# Mutating a minibinder against an Rpn family nuclease

The target was an Rpn family recombination-promoting nuclease/putative transposase from a Poribacteria bacterium.

Target sequence: MANFDTASKKTAEISPKDFVDLCFGFETIDITDIELIQPEQPTVDMRQADVVITAEIGGRQVIVHFEFQTTDSSETDMPLRMAGYIIRLIETYGLEVYSNVIYLRPDAGRRDPGQFVQDIAEHEVLTRYKVFRLIEMDGQSILEAKPMGLLPFTPLMKRPIDIGAEAWLRRCVQTADSMNVENKTTYLGTLAVLGSLVYESEMILNVISEETMERSSIAEHFAAEALQQGIEQGIEQGIEQGIEQGIEQGARERALKDILEVLTLRLKPYAATIFKPTLETIADLDRLAQLHRAAILAETLDDFAQALTENGN

Starting binder: SRERHHRRIHRIAPELLRKPNITPKQRKMVFFLYFMGSPDAFDADQLMDFAEEQLRKMRKKLQ

Backbone model:
């Protein structure tokens, strides 16, 4: 089973503010200068914190800290683990520390008291932290508030009493799909990974496919061709080898190479792989020159895919 | 990881797209998993692992 704490950590990169708000109960507090910190590499006698955020509250800089737990820990008592994090964070940063645990699976965290207590006569240790069990959170209220960093967790939250699992997933997907996020596919993918902790992955993926069916992209069309041709490459290699010569073919090959290099450098490395088979069908050098300029100007995969289709009419 | 790690997704996705019994929803799902599994998007190895796992399950189902 995949480790789900990595996907959970990545949601904090989307919006650390939403996690700070969660920590403080979404109260109206003037919180500024929110910044996600990359935790130090672990040593042999230290465990690295999942999420560490700095923020300013009332003129004081503070640490907001989160740990994600998929299930109850079988190795170390959670109160003791949190006490260790709290003390190390205080020692490392010299700031006030607000620590929190988020339990992902519905059966986890039921017995976490949110504190570590050791009281031995004149030697006392007390640490406290907030415990969030997603199953106890009002999912519908979160969907309505639309906190970008928390929406991927909503499948695991408490659903309204009068709707079923698939209907709840559909609401979660619809809300997440409505958000203006930089990479919608990764955002919905994170929701799918987290939701798979309690729902069948096929059900989640079916809902996502249905809710996004109408948004077929031009890039999907070219990816289909590239993926199709990738399987047949080995068979055709022996048949279509070797008329790579001629001045005109050499100029075409250089133009193609230039376009693919720009796509690799400016967009994503896989963009060149997606578009290469279609670009290889273009013989017109003027067309290739136009596409070279389009590759330089494109900001997204769909931008270049659109250029590839527009002038082919 | 290297560009070669996502090569498994590049092998499985075309195989699935050629299955005669693939439905329109499954075809959309293959593209979702393919783009979700991009190695450079967000350094989310977990998304790539999930995408590969789901593609492998679909391959078994469509045999």
């Amino acid at each position: 089973m995949a480790n789900f704490d990595t996907a959970s950590k990545k949601t904090a990169e989307i919006s650390p503010k939403d996690f700070v708000d969660l920590c403080f109960g979404f109260e109206t507090i003037d919180i500024t200068d929110i910044e996600l910190i990359q935790p130090e590499q672990p040593t042999v006698d230290m465990r690295q914190a999942d999420v560490v955020i700095t923020a300013e509250i009332g003129g004081r800089q503070v640490i907001v800290h989160f740990e994600f737990q998929t299930t109850d820990s079988s190795e170390t008592d959670m109160p003791l683990r949190m006490a260790g994090y709290i003390i190390r964070l205080i020692e490392t940063y010299g700031l006030e520390v607000y620590s929190n645990v988020i339990y992902l699976r519905p059966d986890a965290g039921r017995r976490d008291p949110g504190q570590f207590v050791q009281d031995i006569a004149e030697h006392e240790v007390l640490t406290r932290y907030k415990v969030f069990r997603l199953i106890e959170m009002d999912g519908q209220s979160i969907l309505e508030a639309k906190p970008m960093g928390l929406l991927p967790f909503t499948p695991l939250m408490k659903r309204p009493i009068d709707i079923g699992a698939e209907a709840w997933l559909r609401r979660c997907v619809q809300t997440a799909d409505s958000m203006n996020v930089e990479n919608k596919t990764t955002y919905l993918g994170t929701l799918a990974v987290l939701g798979s902790l309690v729902y069948e992955s096929e059900m989640i993926l079916n809902v996502i496919s249905e809710e996004t069916m109408e948004r077929s992209s031009i890039a999907e069309h070219f990816a289909a061709e590239a993926l199709q041709q990738g399987i047949e490459q080995g068979i055709e290699q022996g048949i279509e080898q070797g008329i790579e010569q001629g001045i005109e073919q050499g100029a075409r090959e250089r133009a193609l190479k230039d376009i693919l290099e720009v796509l690799t450098l400016r967009l994503k490395p896989y963009a060149a792989t997606i578009f290469k088979p279609t670009l290889e069908t273009i013989a017109d050098l003027d067309r290739l020159a136009q596409l070279h300029r389009a590759a330089i100007l494109a900001e997204t995969l769909d931008d270049f895919a659109q250029a590839l289709t527009e002038n082919g009419n | 990881s290297r560009e070669r790690h996502h090569r498994r997704i590049h092998r499985i996705a075309p195989e699935l797209l050629r299955k005669p019994n693939i439905t329109p929803k499954q075809r959309k799902m293959v593209f979702f998993l393919y783009f979700m599994g991009s190695p450079d998007a967000f350094d989310a190895d977990q998304l790539m692992d999930f995408a590969e796992e789901q593609l492998r399950k679909m391959r078994k189902k469509l045999q």

All structures and binding effects described here were computed, not measured.

## Round 1: Q46L/Q54W

The predicted verdict on Q46L/Q54W was greatly reduced binding, so the starting design remained the reference. On binder helix 3, Q46 had hydrogen-bonded to the backbone of target N3 and A7, while Q54 lay against target L205. The variant could not be placed reliably. Leucine cannot make those bonds, and tryptophan may have been too bulky, but either mutation could have been responsible.

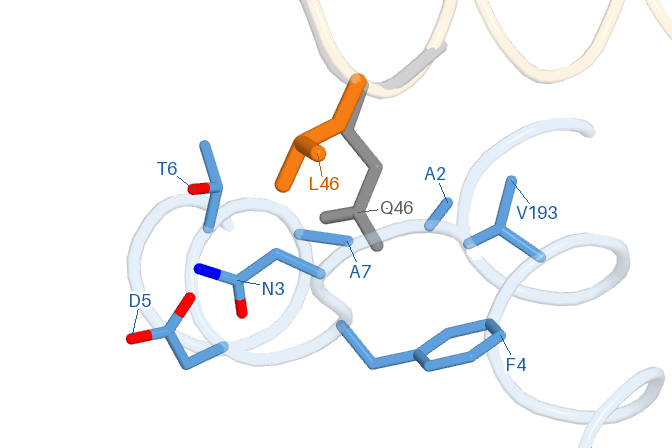
Q46L overlaid on the reference pose near target N3, T6 and A7, with the old side chain gray, the new one orange and target residues blue. Throughout, dashed lines are the polar contacts of just the one model drawn; only those that persist from model to model count as bonds in the text.

## Round 2: F31N/Q54N

F31N/Q54N was evaluated next and predicted to bind more strongly, making it the new reference. On binder helix 2, F31 had rested on target E220, A223 and A224. The pose shifted, and N31 hydrogen-bonded to target E214 and the backbone of S216 and I218. Binder P14 and L17 picked up target F222 and I218, respectively, while N54 kept the contact with target L205.

A short amide suits the exposed backbone around a loop, so position 31 looked the likelier source of the gain, although the two mutations were not separated.

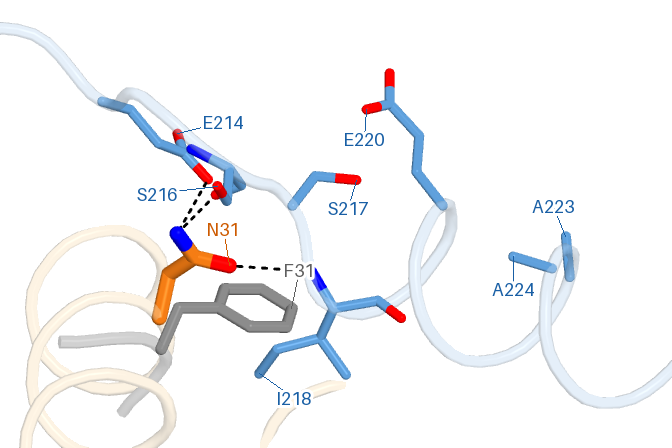
F31N with target E214, S216, I218, E220, A223 and A224.

## Round 3: K25A/N31W

Modelled binding under K25A/N31W was impaired, and neither mutation was kept. On binder helix 2, alanine removed the salt bridge from K25 to target E210. Tryptophan traded the hydrogen bonds of N31 for contact with target A223 and A224, and the shifted binder lost its helix 1 contacts from P14 and L17 to target F222 and I218. Both mutations removed polar interactions, so both may have contributed.

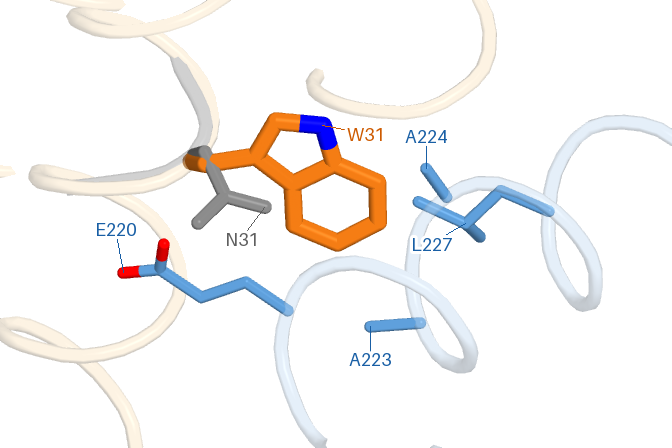
N31W near target A223 and A224, with the old binder overlaid on the new pose.

## Round 4: F35L/D43L

Think of F35L/D43L as a predicted downgrade, which left the reference in place. On binder helix 2, F35 had covered target S216, S217, I218 and H221, whereas L35 met target T185. In the binder loop, L43 gained contact with target A7, K10 and T190, but elsewhere binder N31 lost its bond to target E214. The added loop packing apparently did not make up for the losses.

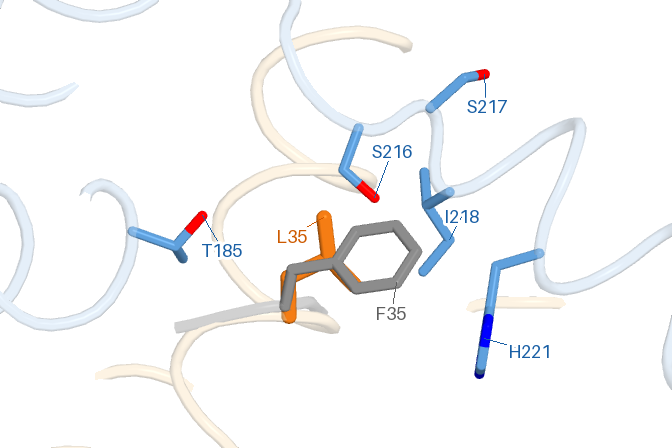
F35L with target T185, S216, S217, I218 and H221.

## Round 5: L33H

After L33H, the binder showed a large loss in predicted affinity, and the mutation was dropped. L33, on binder helix 2, had touched target L205, and with histidine there was no dependable binding mode. A polar ring was probably a poor substitute in this leucine-to-leucine contact.

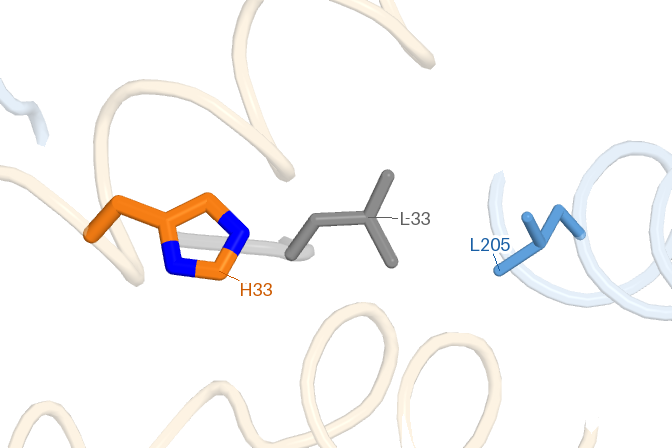
L33H overlaid on the reference pose beside target L205.

## Round 6: H10R

The computed verdict on H10R was essentially unchanged binding, so H10 stayed. On binder helix 1, both side chains lay against target F222, and arginine added a salt bridge to target E225. Such a pair can earn little once the cost of shedding water is paid, which may explain the tie.

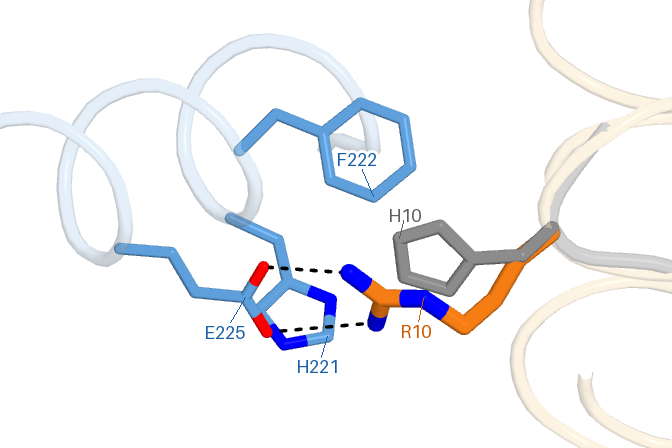
H10R with target H221, F222 and E225.

## Round 7: F50W

On evaluation, F50W was predicted to bind more strongly than the reference and was carried forward. On binder helix 3, F50 had contacted target A192, V193 and S201. Tryptophan kept all three, reached target S196 and L205, and hydrogen-bonded to S201. This patch mixes hydrophobic side chains with serines, so a larger ring carrying an NH donor plausibly matched it better.

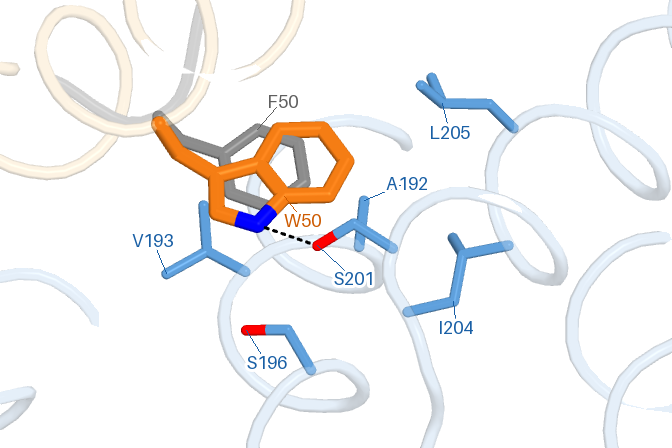
F50W with target A192, V193, S196, S201 and L205.

## Round 8: N31K/F35R

Predicted binding under N31K/F35R was weakened, and the pair was discarded. Binder K31 lost the asparagine's hydrogen bonds and only grazed target L227, while R35 left target S216, S217 and I218 for E220. Binder L17 and Y34 also came off target I218. Despite the nearby glutamates, these long, positive side chains together seemed to fit the target loop poorly.

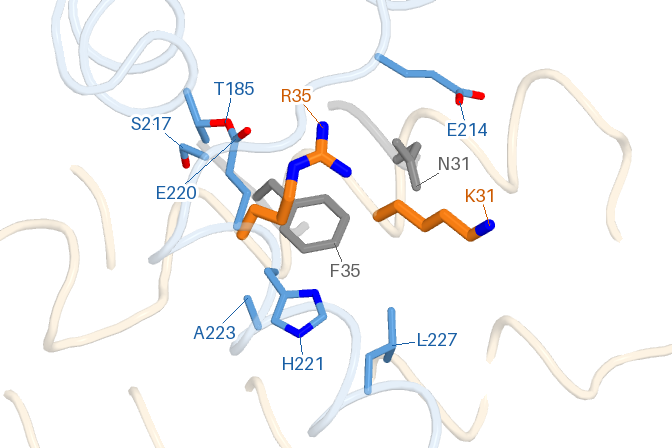
N31K/F35R with target E214, S217, E220 and L227.

## Round 9: N31L

N31L amounted to a downgrade in modelled binding, so N31 stayed. Leucine touched target A224 in a shifted pose, without the bonds to target E214, S216 and I218. Because leucine is close to asparagine in size, this single mutation pointed to hydrogen bonding as the useful property. Phenylalanine, tryptophan and lysine had likewise missed that network.

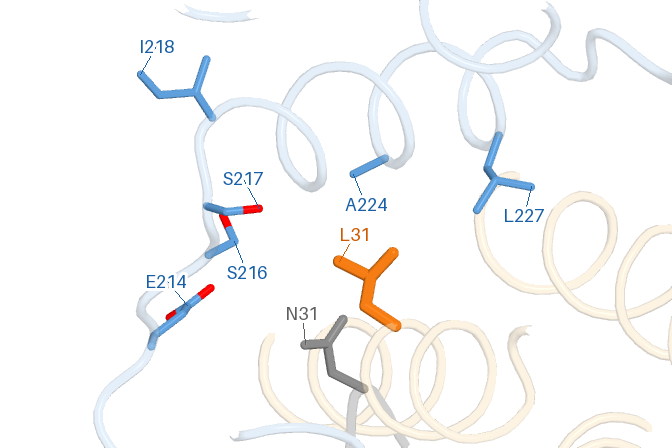
N31L with target E214, S216, I218 and A224.

## Round 10: M36A

After M36A, computed affinity fell below that of the reference, which was kept. On binder helix 2, M36 had lain over target G189 and made a backbone hydrogen bond to target T186. Alanine merely brushed target T185. Glycine leaves a hollow on a helix surface, and methionine probably had the reach to fill it.

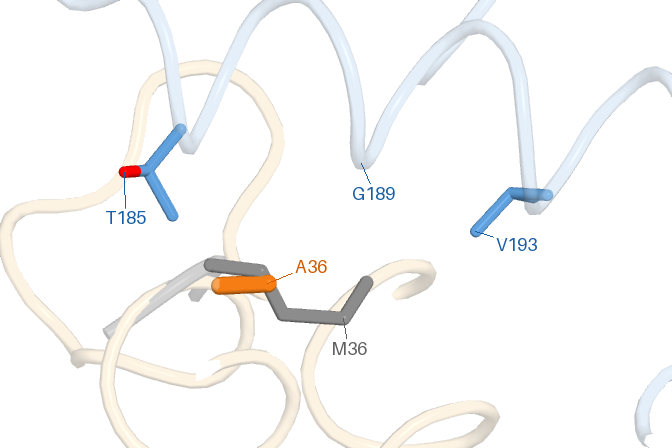
M36A with target T185, G189 and V193.

## Round 11: M29R/A41T

The verdict on M29R/A41T was sharply reduced predicted binding, and both were dropped. Binder M29, on helix 2, had contacted target L205 and N206, while binder loop residue A41 scarcely reached target T186. No convincing pose emerged. Placing a charge beside target L205 was the more obvious suspect, but an effect of threonine on the loop could not be excluded.

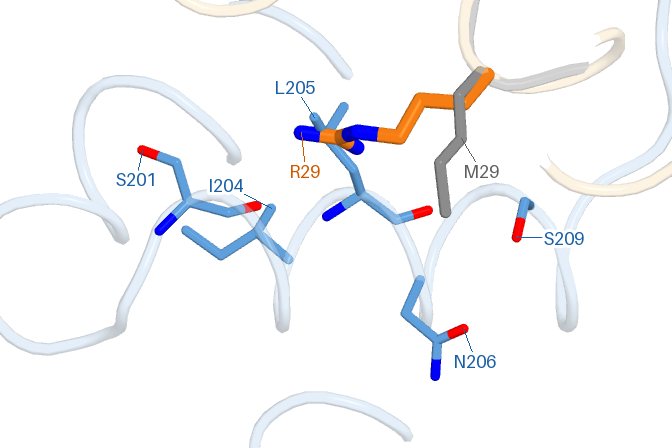
M29R overlaid on the reference pose near target L205 and N206.

## Round 12: F32Y/K61N

F32Y/K61N was evaluated and predicted to bind far more weakly, leaving the reference unchanged. On binder helix 2, F32 had nestled among target T185, L188, L205 and I208, and on helix 3, K61 had formed a salt bridge with target E202. The variant had no reliable placement, and this round alone could not divide the blame.

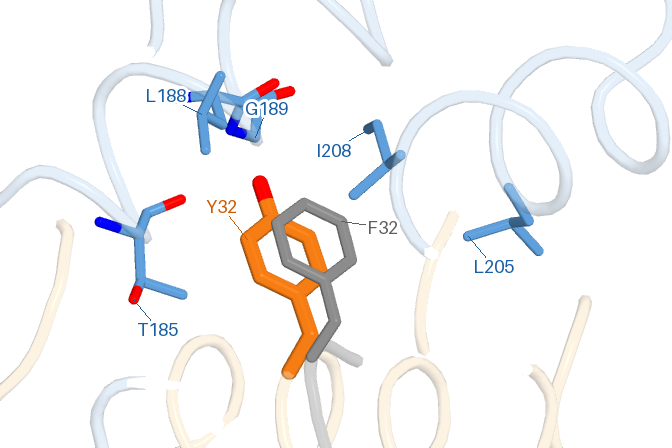
F32Y overlaid on the reference pose among target T185, L188, L205 and I208.

## Round 13: F32Y

Modelled binding under F32Y alone was severely impaired, so F32 stayed. Again there was no trustworthy pose, even with binder K61 intact. One added hydroxyl was therefore enough, presumably because the largely hydrophobic pocket lacked either room or a hydrogen-bond partner for it. The effect of K61N by itself remained unknown.

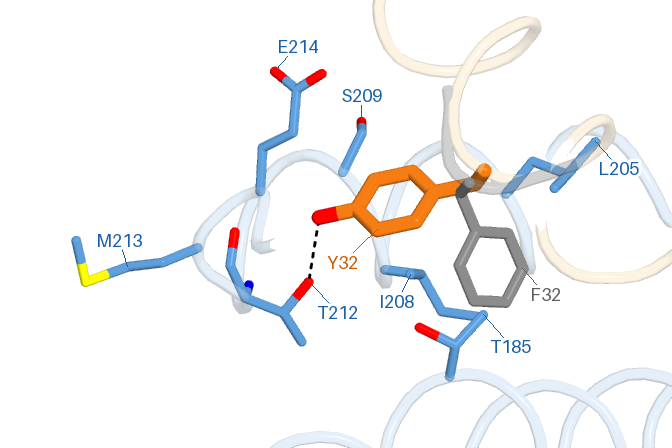
F32Y with target T185, L205, I208 and S209.

## Round 14: F35S

Think of F35S as a step down in predicted binding, and it was not kept. Serine left target S216, S217 and I218 for T185, and binder N31 lost its bond to the backbone of target S216. Leucine and arginine had also left this surface, suggesting that the phenyl ring both covered the loop and supported the neighboring hydrogen bonds.

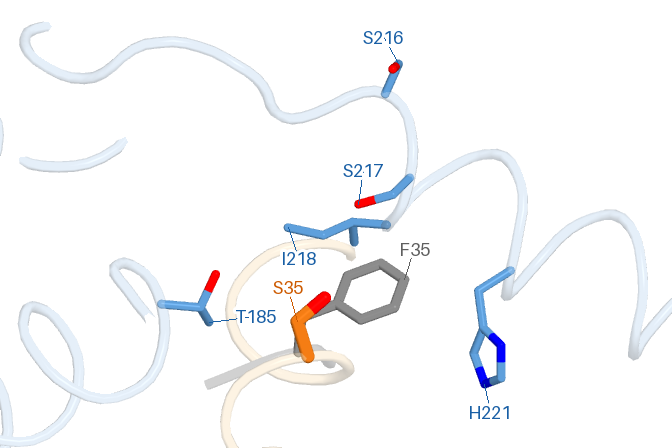
F35S with target T185, S216, S217 and I218.

## Round 15: P14R

After P14R, the binder showed a gain in predicted affinity and became the reference. On binder helix 1, arginine touched target F222 just as proline had. Binder H10 gained a hydrogen bond to target E225 and binder Y34 reached target F222, while binder W50 lost its bond to target S201. The contact at position 14 did not itself explain the gain. Removing proline may have let the helix settle more favorably.

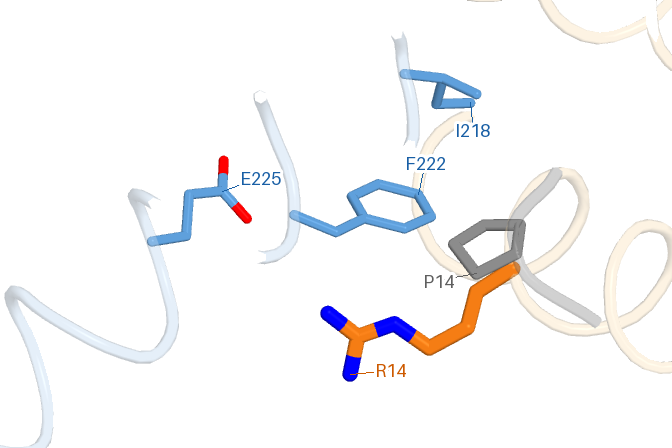
P14R with target I218, F222 and E225.

## Round 16: H10R

The predicted verdict on H10R in this background was about the same binding, and the reference stood. Arginine kept the contact with target F222 and replaced histidine's hydrogen bond to target E225 with a salt bridge. As in round 6, either side chain seemed adequate.

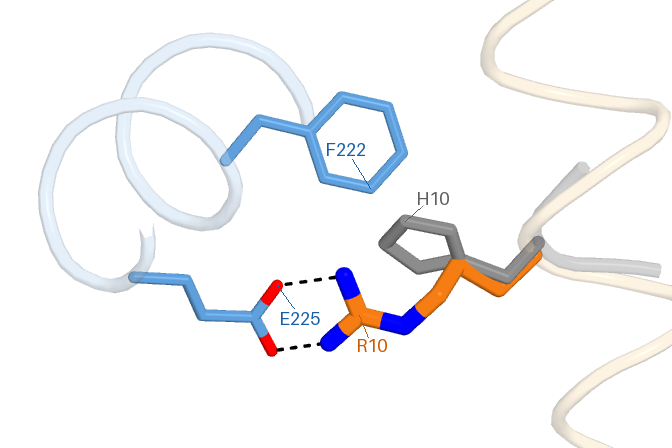
H10R with target F222 and E225.

## Round 17: F32V/F42L

When F32V/F42L was evaluated, it was predicted to bind far more weakly and was discarded. Of the four target residues around binder F32, valine reached only I208. In the binder loop, F42 had contacted target K10 and T186, whereas leucine just skimmed T186. An underfilled pocket would fit the sensitivity seen with F32Y, though F42L may have added to the loss.

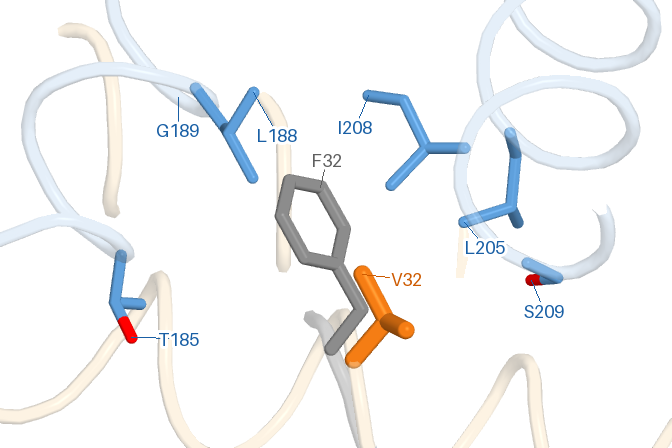
F32V with target T185, L188, L205 and I208.

## What the predictions favor

The best design came from round 15. It carried P14R/F31N/F50W/Q54N and was predicted to bind far better than the start.

Final binder: SRERHHRRIHRIARELLRKPNITPKQRKMVNFLYFMGSPDAFDADQLMDWAEENLRKMRKKLQ

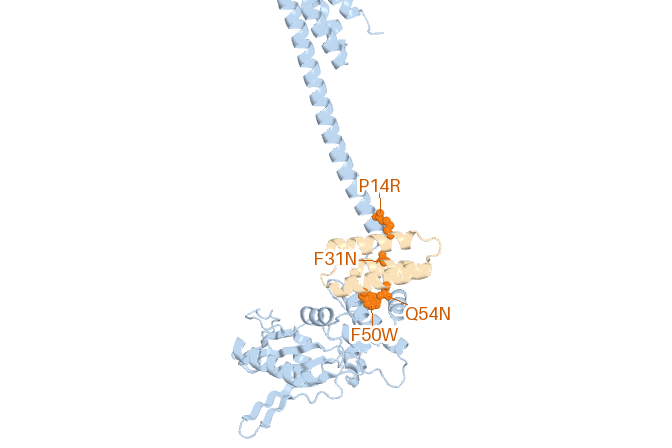
The final complex, with the target pale blue, the binder pale orange and the side chains of P14R/F31N/F50W/Q54N as orange spheres.

The predictions favor a hydrophobic center on binder helix 2: phenylalanine at 32 in the pocket by target L188 and I208, leucine at 33 against target L205, and a long side chain such as methionine at 36 over target G189. Beside it, they favor asparagine at binder 31 to bond with target E214, S216 and I218, and phenylalanine at 35 to cover that loop. Tryptophan is preferred at binder 50, and arginine over proline at 14, while position 10 accepts histidine or arginine.

Binder K25, M29, F42, Q46 and K61 are sensible to retain, as is N54, although these positions were only mutated in pairs. The modelling argues against adding polarity to the hydrophobic center, shrinking its side chains, or exchanging the hydrogen bonds of binder N31 for bulk or charge.